Designing a minibinder against a HEPN domain-containing protein

How does a small helical protein cover a long, oily surface without stranding the charges scattered along it? That is the problem posed by this site on a HEPN domain-containing protein, where helices, strands and a loop mix hydrophobic side chains with acidic and basic ones. All structures and binding outcomes here are computed predictions, and none is an experimental measurement.

The target sequence is: MNIKIGDYLIASDERQFIVKAKRVVEESKLTKAENIGKEYYQAIAYCTNFNSALKFIPQQVLRSEHDILVIKEKLNKIDEDINAFRNSINLENILVPKEEYEELVEDSKKLSCLEGAGVDNWEGYSEAMEYMEEQA

The starting binder, 76 residues in three helices, is: GINIERTLARVERNRDNIEELINIAQEVIREIKRLLNEYENSSSDKDRERLYERIIQLTILLEYIYAKIVPLFASR

In silico complex, binder last:
């Protein structure tokens, strides 16, 4: 998980949450000229649980109208993805009449018994499987 | 509103239940949308600061939940 808010980045692994602040390499005695002005993220806090990170982060973030726009765009994308996931999951399930469901269950049980008895060793088995695929 | 500690506990209880995690995410999304609307209609700097902090908190929570959902969906 990586969340970017203003000059701050929140990264996480399974054990901790790391709050990083954006820094700009400044001119100094030990800084190569080619590196001056480069941006990097410096870890400023390590939180052992998510609730602690959530309390720390708002204290560090200055209000920004630009960040509101970024949040809106991120929210819309996540909302679209969540809806797509739900729709995909719902299409995997259909409603069937109770009697039709009960018949399917019984047919499944019959097939399971046949498989347990070794129907896959029957000489017609491969041909039957070919018929099933042709009807698809 | 959303209680963050209760929501995090609910996410953990449902860590393998994609449908419930989606329900939780949608609840958080609805609250963020409500707060954004309140933010845009507010004329008080004090209220806007309070709303902004809350919107940030819930957005981070939503990202956390989303990060749990994506792997479950991909593994179906």

Each variant is made from the working design, the best so far, and compared with it. Substitutions are always in the binder.

Is the predicted effect of Q to E at position 57 with I to F at position 60 enhancing, neutral or detrimental? Enhancing, and this becomes the working design. In the binder's third helix, E57 still rests on target L54 and P58 but loses a backbone hydrogen bond. The larger F60 leaves target F50 and reaches I3, Y8 and I10. Broader hydrophobic coverage may help, though neither substitution is tested alone.

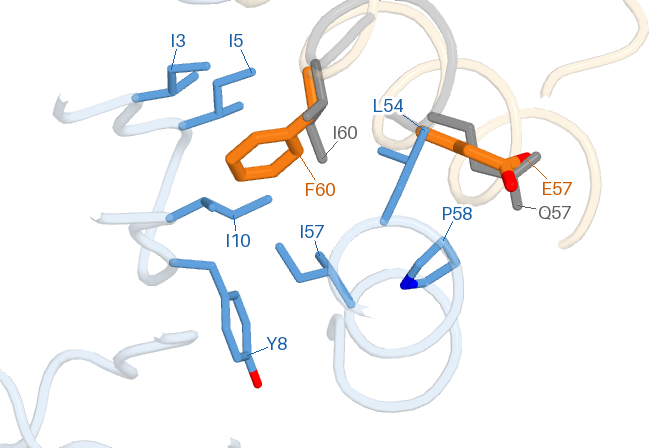
I to F at position 60 and Q to E at position 57, with old side chains gray, new ones orange, and target residues including I3, Y8, L54 and P58 blue. Only one of the repeated predictions is pictured each time, with dashes for its possible hydrogen bonds; the text follows the consensus of the predictions, so the two can differ.

How does Q to W at position 26 with Y to K at position 66 stack up against the working design? Behind it in predicted binding. Binder Q26, in the second helix, hydrogen-bonds to target N83 and R86, whereas tryptophan offers only packing. K66 forms a salt bridge with target D81 but loses tyrosine's contact with F85. Either loss could outweigh the new charge pair.

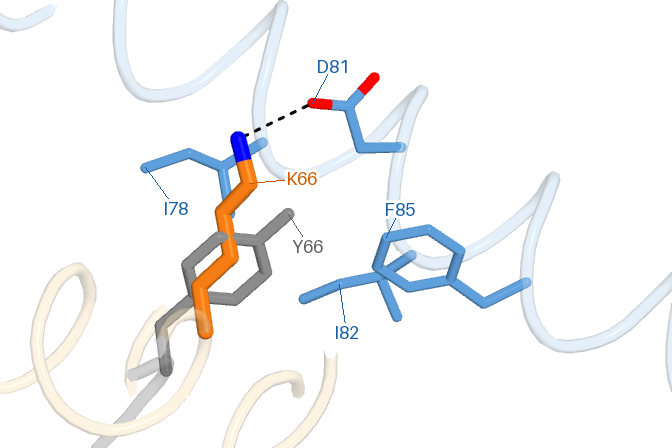
Y to K at position 66, beside target I78, D81, I82 and F85.

Can a variant with Q to W at position 26 and Y to K at position 52 out-bind the working design? No, it is predicted to fall far short. Binder Y52 lies along the target's loop from V61 to S64, hydrogen-bonding to D67 and the S64 backbone. Lysine merely grazes target H66 and I68, and binder W26 hardly reaches target R86. Loosening two separate areas together may explain the large drop.

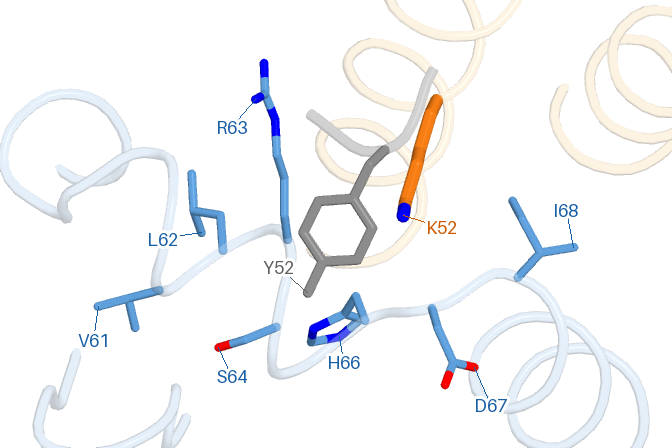
Y to K at position 52, with target V61 through S64 and H66 through I68.

Does F to Y at position 73 make the binder less effective? No, it is predicted to bind about equally well, and F73 stays. Near the end of the third helix, either ring sits against target F85, S88 and I89. The added hydroxyl bonds to S88, perhaps only repaying the cost of leaving water.

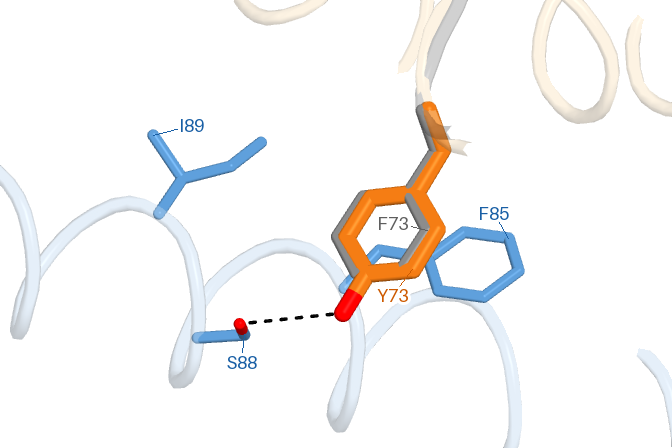
F to Y at position 73, against target F85, S88 and I89.

Does the binder gain or lose affinity with F to I at position 60 and A to E at position 67? It gains predicted affinity, and both substitutions are carried forward. The restored I60 gives up target I3, Y8 and I10 and regains F50. E67 keeps alanine's contact with target M1 and adds a hydrogen bond to the N2 backbone. That bond may contribute, but the pairing prevents separate credit. A ring at position 60 is evidently dispensable.

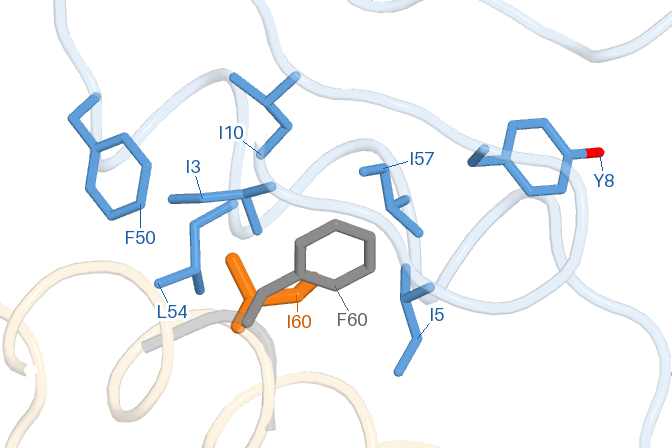
F to I at position 60, among target I3, I5, Y8, I10, F50, L54 and I57.

After E to Y at position 63 and F to T at position 73, does binding go down? Yes, predicted binding drops sharply. Binder Y63 still touches target I3 and K74, and adds I78, but cannot replace glutamate's salt bridge with K74. The small T73 keeps target F85 and loses S88. The missing charge, the missing ring or both may be responsible.

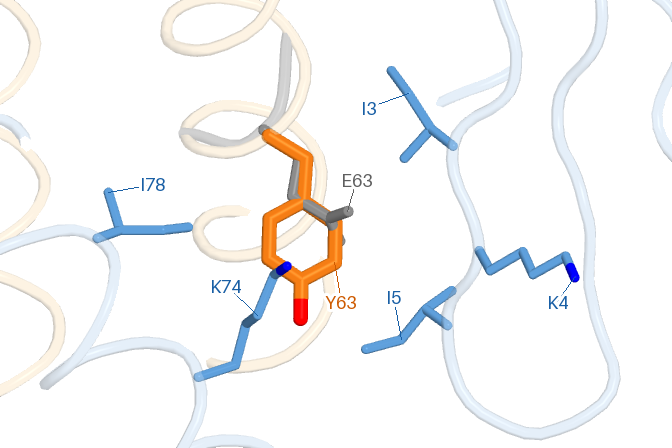
E to Y at position 63, near target I3, K4, I5, K74 and I78.

Is D to Y at position 45 enhancing, neutral or detrimental for predicted affinity? Detrimental. Early in the third helix, binder D45 forms a salt bridge with target R63, while tyrosine finds no lasting partner. Contacts of the binder's first helix also shift. As the substitution stands alone, it suggests that this charge pair is worth keeping.

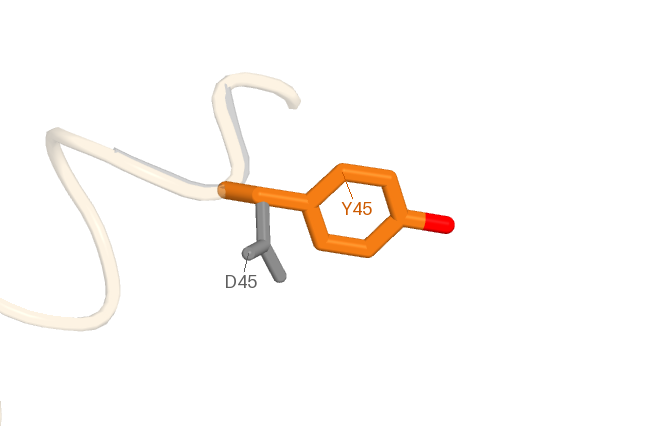
D to Y at position 45, with the old binder overlaid on the new pose and no target residue near enough to draw.

Where does Y to V at position 52 with E to Q at position 67 stand against the working design? Behind it in modelled binding. Valine touches only target R63, giving up V61, I68 and the bond to the S64 backbone, and binder Y39 loses hydrogen bonds nearby. Q67 keeps the bond to target N2 but leaves M1. Valine is probably too short to span the loop, though either substitution could contribute.

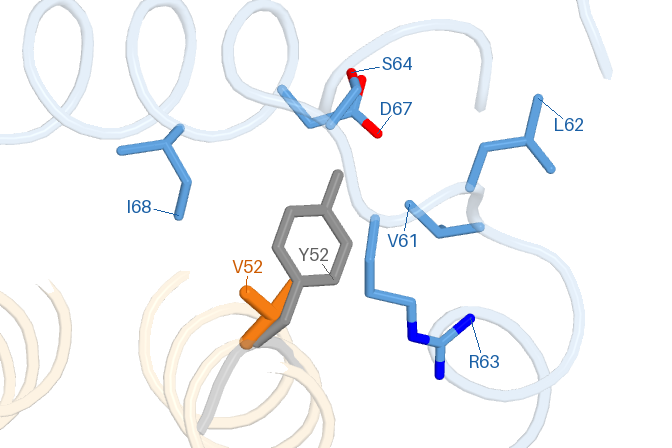
Y to V at position 52, beside target V61 through S64, D67 and I68.

Can K to I at position 33 with Y to R at position 64 beat the working design? No, predicted binding falls far short. Binder K33 ordinarily pairs with target D79, and binder Y64 nestles among target M1, I3 and F50. The variant cannot be placed reliably, so its contacts are unknown. Removing a salt bridge while bringing charge into an oily patch is a plausible cause.

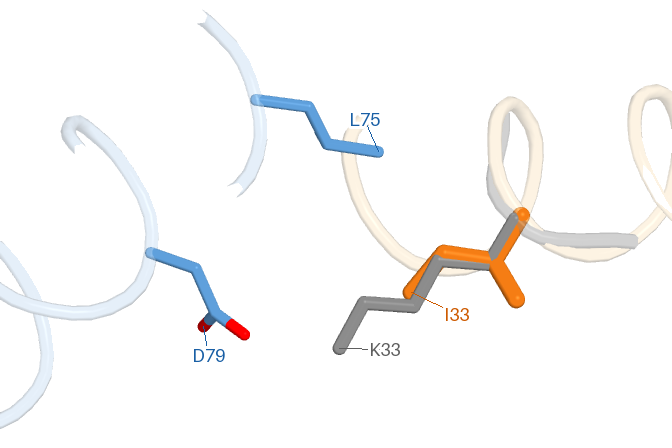
K to I at position 33, with the variant overlaid on the earlier design's pose beside target L75 and D79.

Do Y to I at position 52 and Y to F at position 64 make the binder less effective? Yes, it is expected to bind less well. I52 retains only target I68, and binder Y39 again loses hold of target R63. F64 keeps target M1 and I3 but trades F50 for S12. Hydrophobicity alone may be insufficient at position 52, although the second substitution clouds that reading.

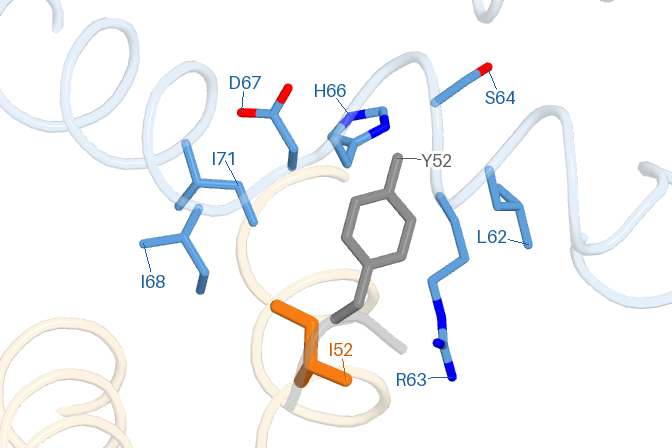
Y to I at position 52, with target residues including R63, S64, I68 and I71.

Is affinity gained or lost with Y to W at position 52 and I to V at position 55? Predicted affinity is lost. Tryptophan keeps target R63 and I68 but leaves V61, and its hydrogen bond goes to the backbone of H66 instead of S64. The shorter V55 still meets target I71. The binder's first helix also changes partners, so the bulkier ring may alter how the binder sits.

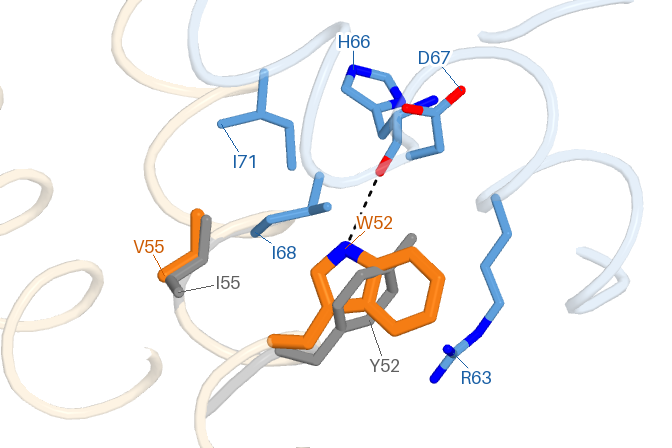
Y to W at position 52 and I to V at position 55, with the old binder overlaid on the new pose near target R63, H66, D67, I68 and I71.

After L to M at position 62 and Y to V at position 66, does binding fall? No, it stays about level in the prediction, and neither is kept. M62 holds target I78 and adds L75, while V66 keeps target I78 but loses the hydrogen bond to D81. Both substitutions may be mild, or a gain may offset a loss.

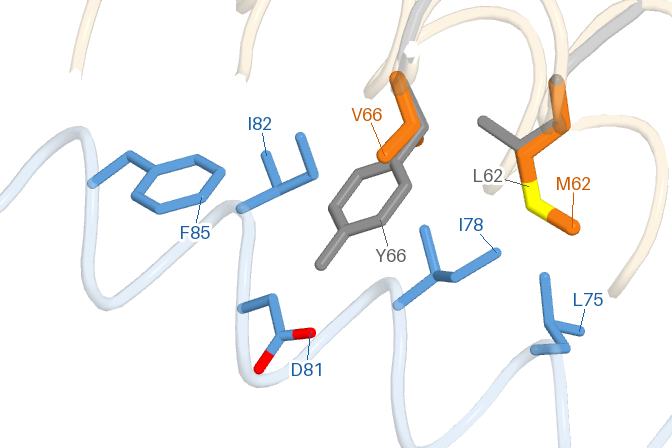
Y to V at position 66 and L to M at position 62, along target L75, I78, D81, I82 and F85.

Is R to E at position 48 with E to W at position 53 enhancing, neutral or detrimental? Detrimental to computed affinity. Binder R48 pairs with target E65 despite lying near the positive R63, and glutamate holds neither. Binder E53 only brushes target P58, whereas tryptophan reaches L54, K55, Q59 and L62. That extra packing may fail to repay the lost salt bridge, or may itself disturb the fit.

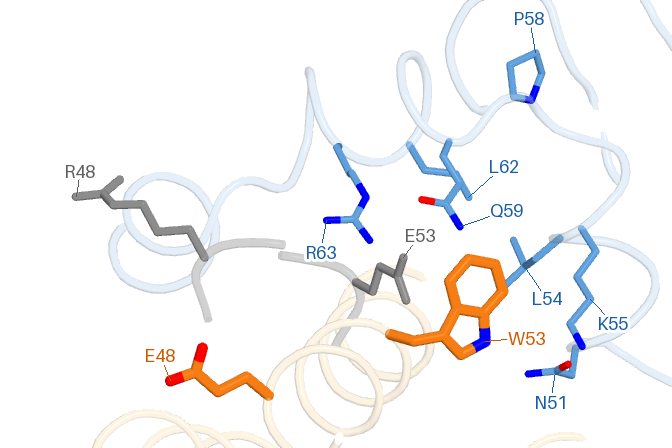
E to W at position 53 and R to E at position 48, with target residues including L54, K55, P58 and R63.

How does D to Y at position 45 with I to Y at position 56 compare with the working design? It trails in predicted binding. The salt bridge from position 45 to target R63 disappears again, and Y56 exchanges target I5 and P58 for L62 and H66. Since Y45 is unfavorable by itself, the effect of Y56 remains uncertain.

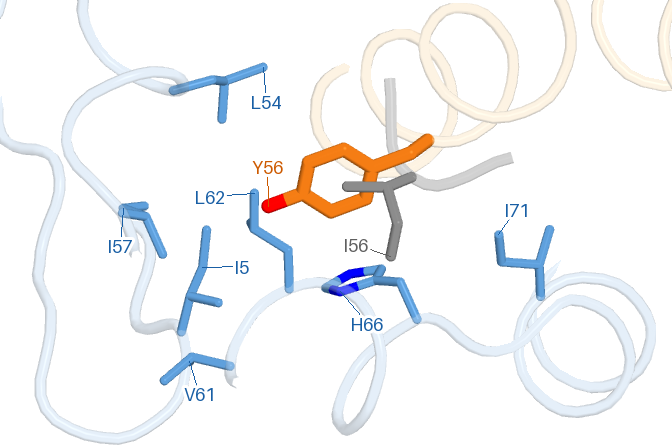
I to Y at position 56, among target residues including I5, L62, H66 and I71.

Can F to Y at position 73 out-bind the working design now that it carries I60 and E67? No, the prediction is roughly a tie, and F73 remains. Both rings touch target F85 and S88, and tyrosine again adds a hydrogen bond to S88. An extra bond need not bring a net benefit.

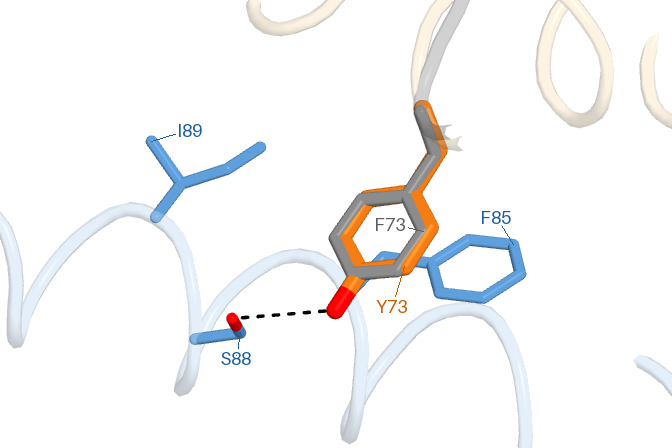
F to Y at position 73, next to target F85, S88 and I89.

Do Q to M at position 26 and E to L at position 57 leave the binder less effective? Yes, modelled binding is weaker. Methionine lies against target I82 and R86 without glutamine's hydrogen bonds to N83 and R86. Leucine touches target F50 and L54, but loses P58 and the salt bridge that binder E57 now makes with target K55. One or both positions probably benefit from a polar tip.

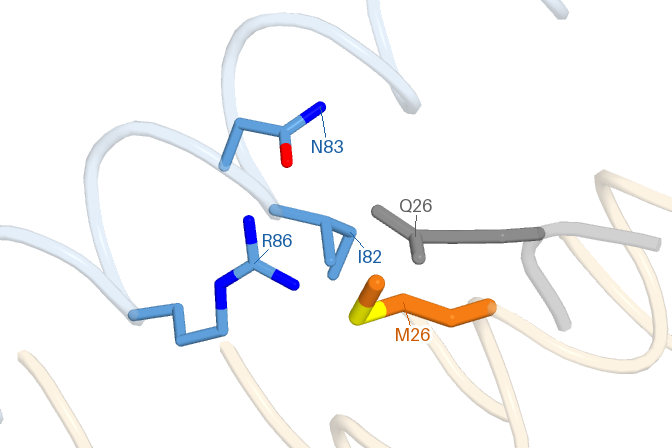
Q to M at position 26, facing target I82, N83 and R86.

Does I to T at position 29 gain or lose affinity? Neither, as predicted affinity is about unchanged, and I29 stays. In the second helix, threonine touches target L75 and D79 just as isoleucine does. This partly oily, partly charged setting may suit either branched side chain.

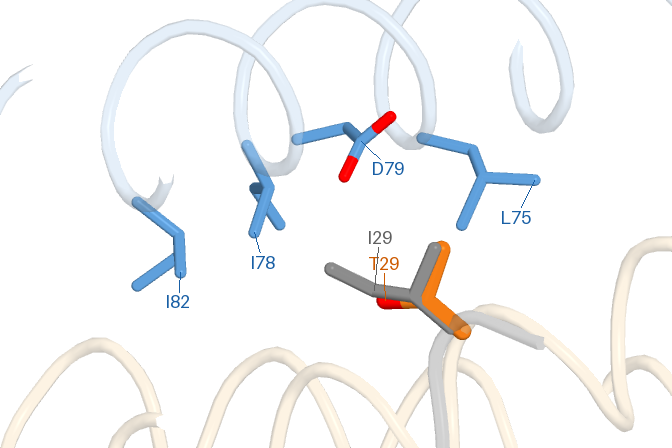
I to T at position 29, near target L75, I78, D79 and I82.

After E to K at position 53, does binding go down? No, predicted binding goes up, and the substitution is kept. Lysine settles against target P58, which glutamate only skims, although binder I56 loses that proline and binder Y39 loses a hydrogen bond to target R63. Lysine's longer hydrocarbon stem may suit the proline ring, but these small shifts do not fully explain the gain.

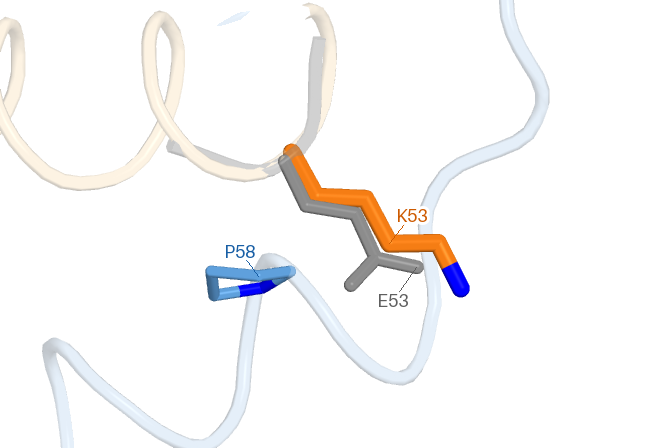
E to K at position 53, beside target P58.

That variant is the best overall, with this sequence: GINIERTLARVERNRDNIEELINIAQEVIREIKRLLNEYENSSSDKDRERLYKRIIELTILLEYIYEKIVPLFASR

It differs from the start by E to K at position 53, Q to E at position 57 and A to E at position 67, with position 60 back at isoleucine. It is predicted to bind far better than the start, and its interface is modelled with confidence.

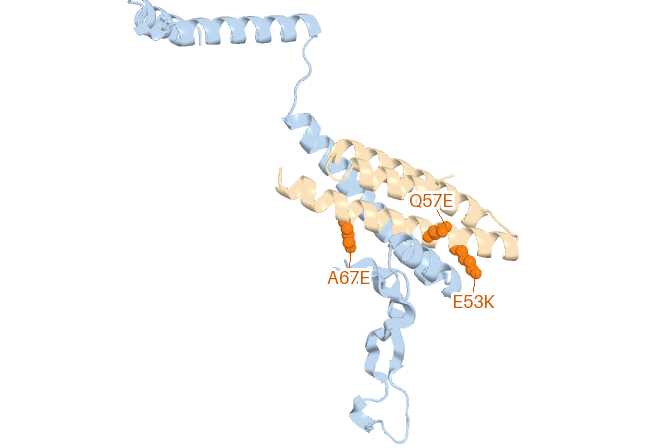
The whole final complex, with the target pale blue, the binder pale orange and side chains that differ from the start as orange spheres.

The predictions favor a hydrophobic band along the binder's second and third helices. Binder I60 and Y64 cover the target's patch around I3, I5 and F50, while binder L36, I55, L62 and F73 follow the target helix from I68 to I89. Tyrosine appears best suited to position 52, where it combines packing on the target's loop with a backbone hydrogen bond. Every variant replacing it fares worse, although each carries a second substitution. There is some latitude for threonine at 29, tyrosine at 73, and methionine at 62 together with valine at 66.

Around that band, the predictions favor matched polar partners. Single substitutions support aspartate at 45, facing target R63, and lysine over glutamate at 53, against target P58. Paired substitutions give less direct support to acids at 57 and 63 for target K55 and K74, bases at 33 and 48 for target D79 and E65, glutamine at 26 for target N83 and R86, and glutamate at 67 for the target's N2 backbone. On the same evidence, a design should avoid trading these polar partners for hydrophobic bulk, or placing charge where Y52 and Y64 lay their rings against the target.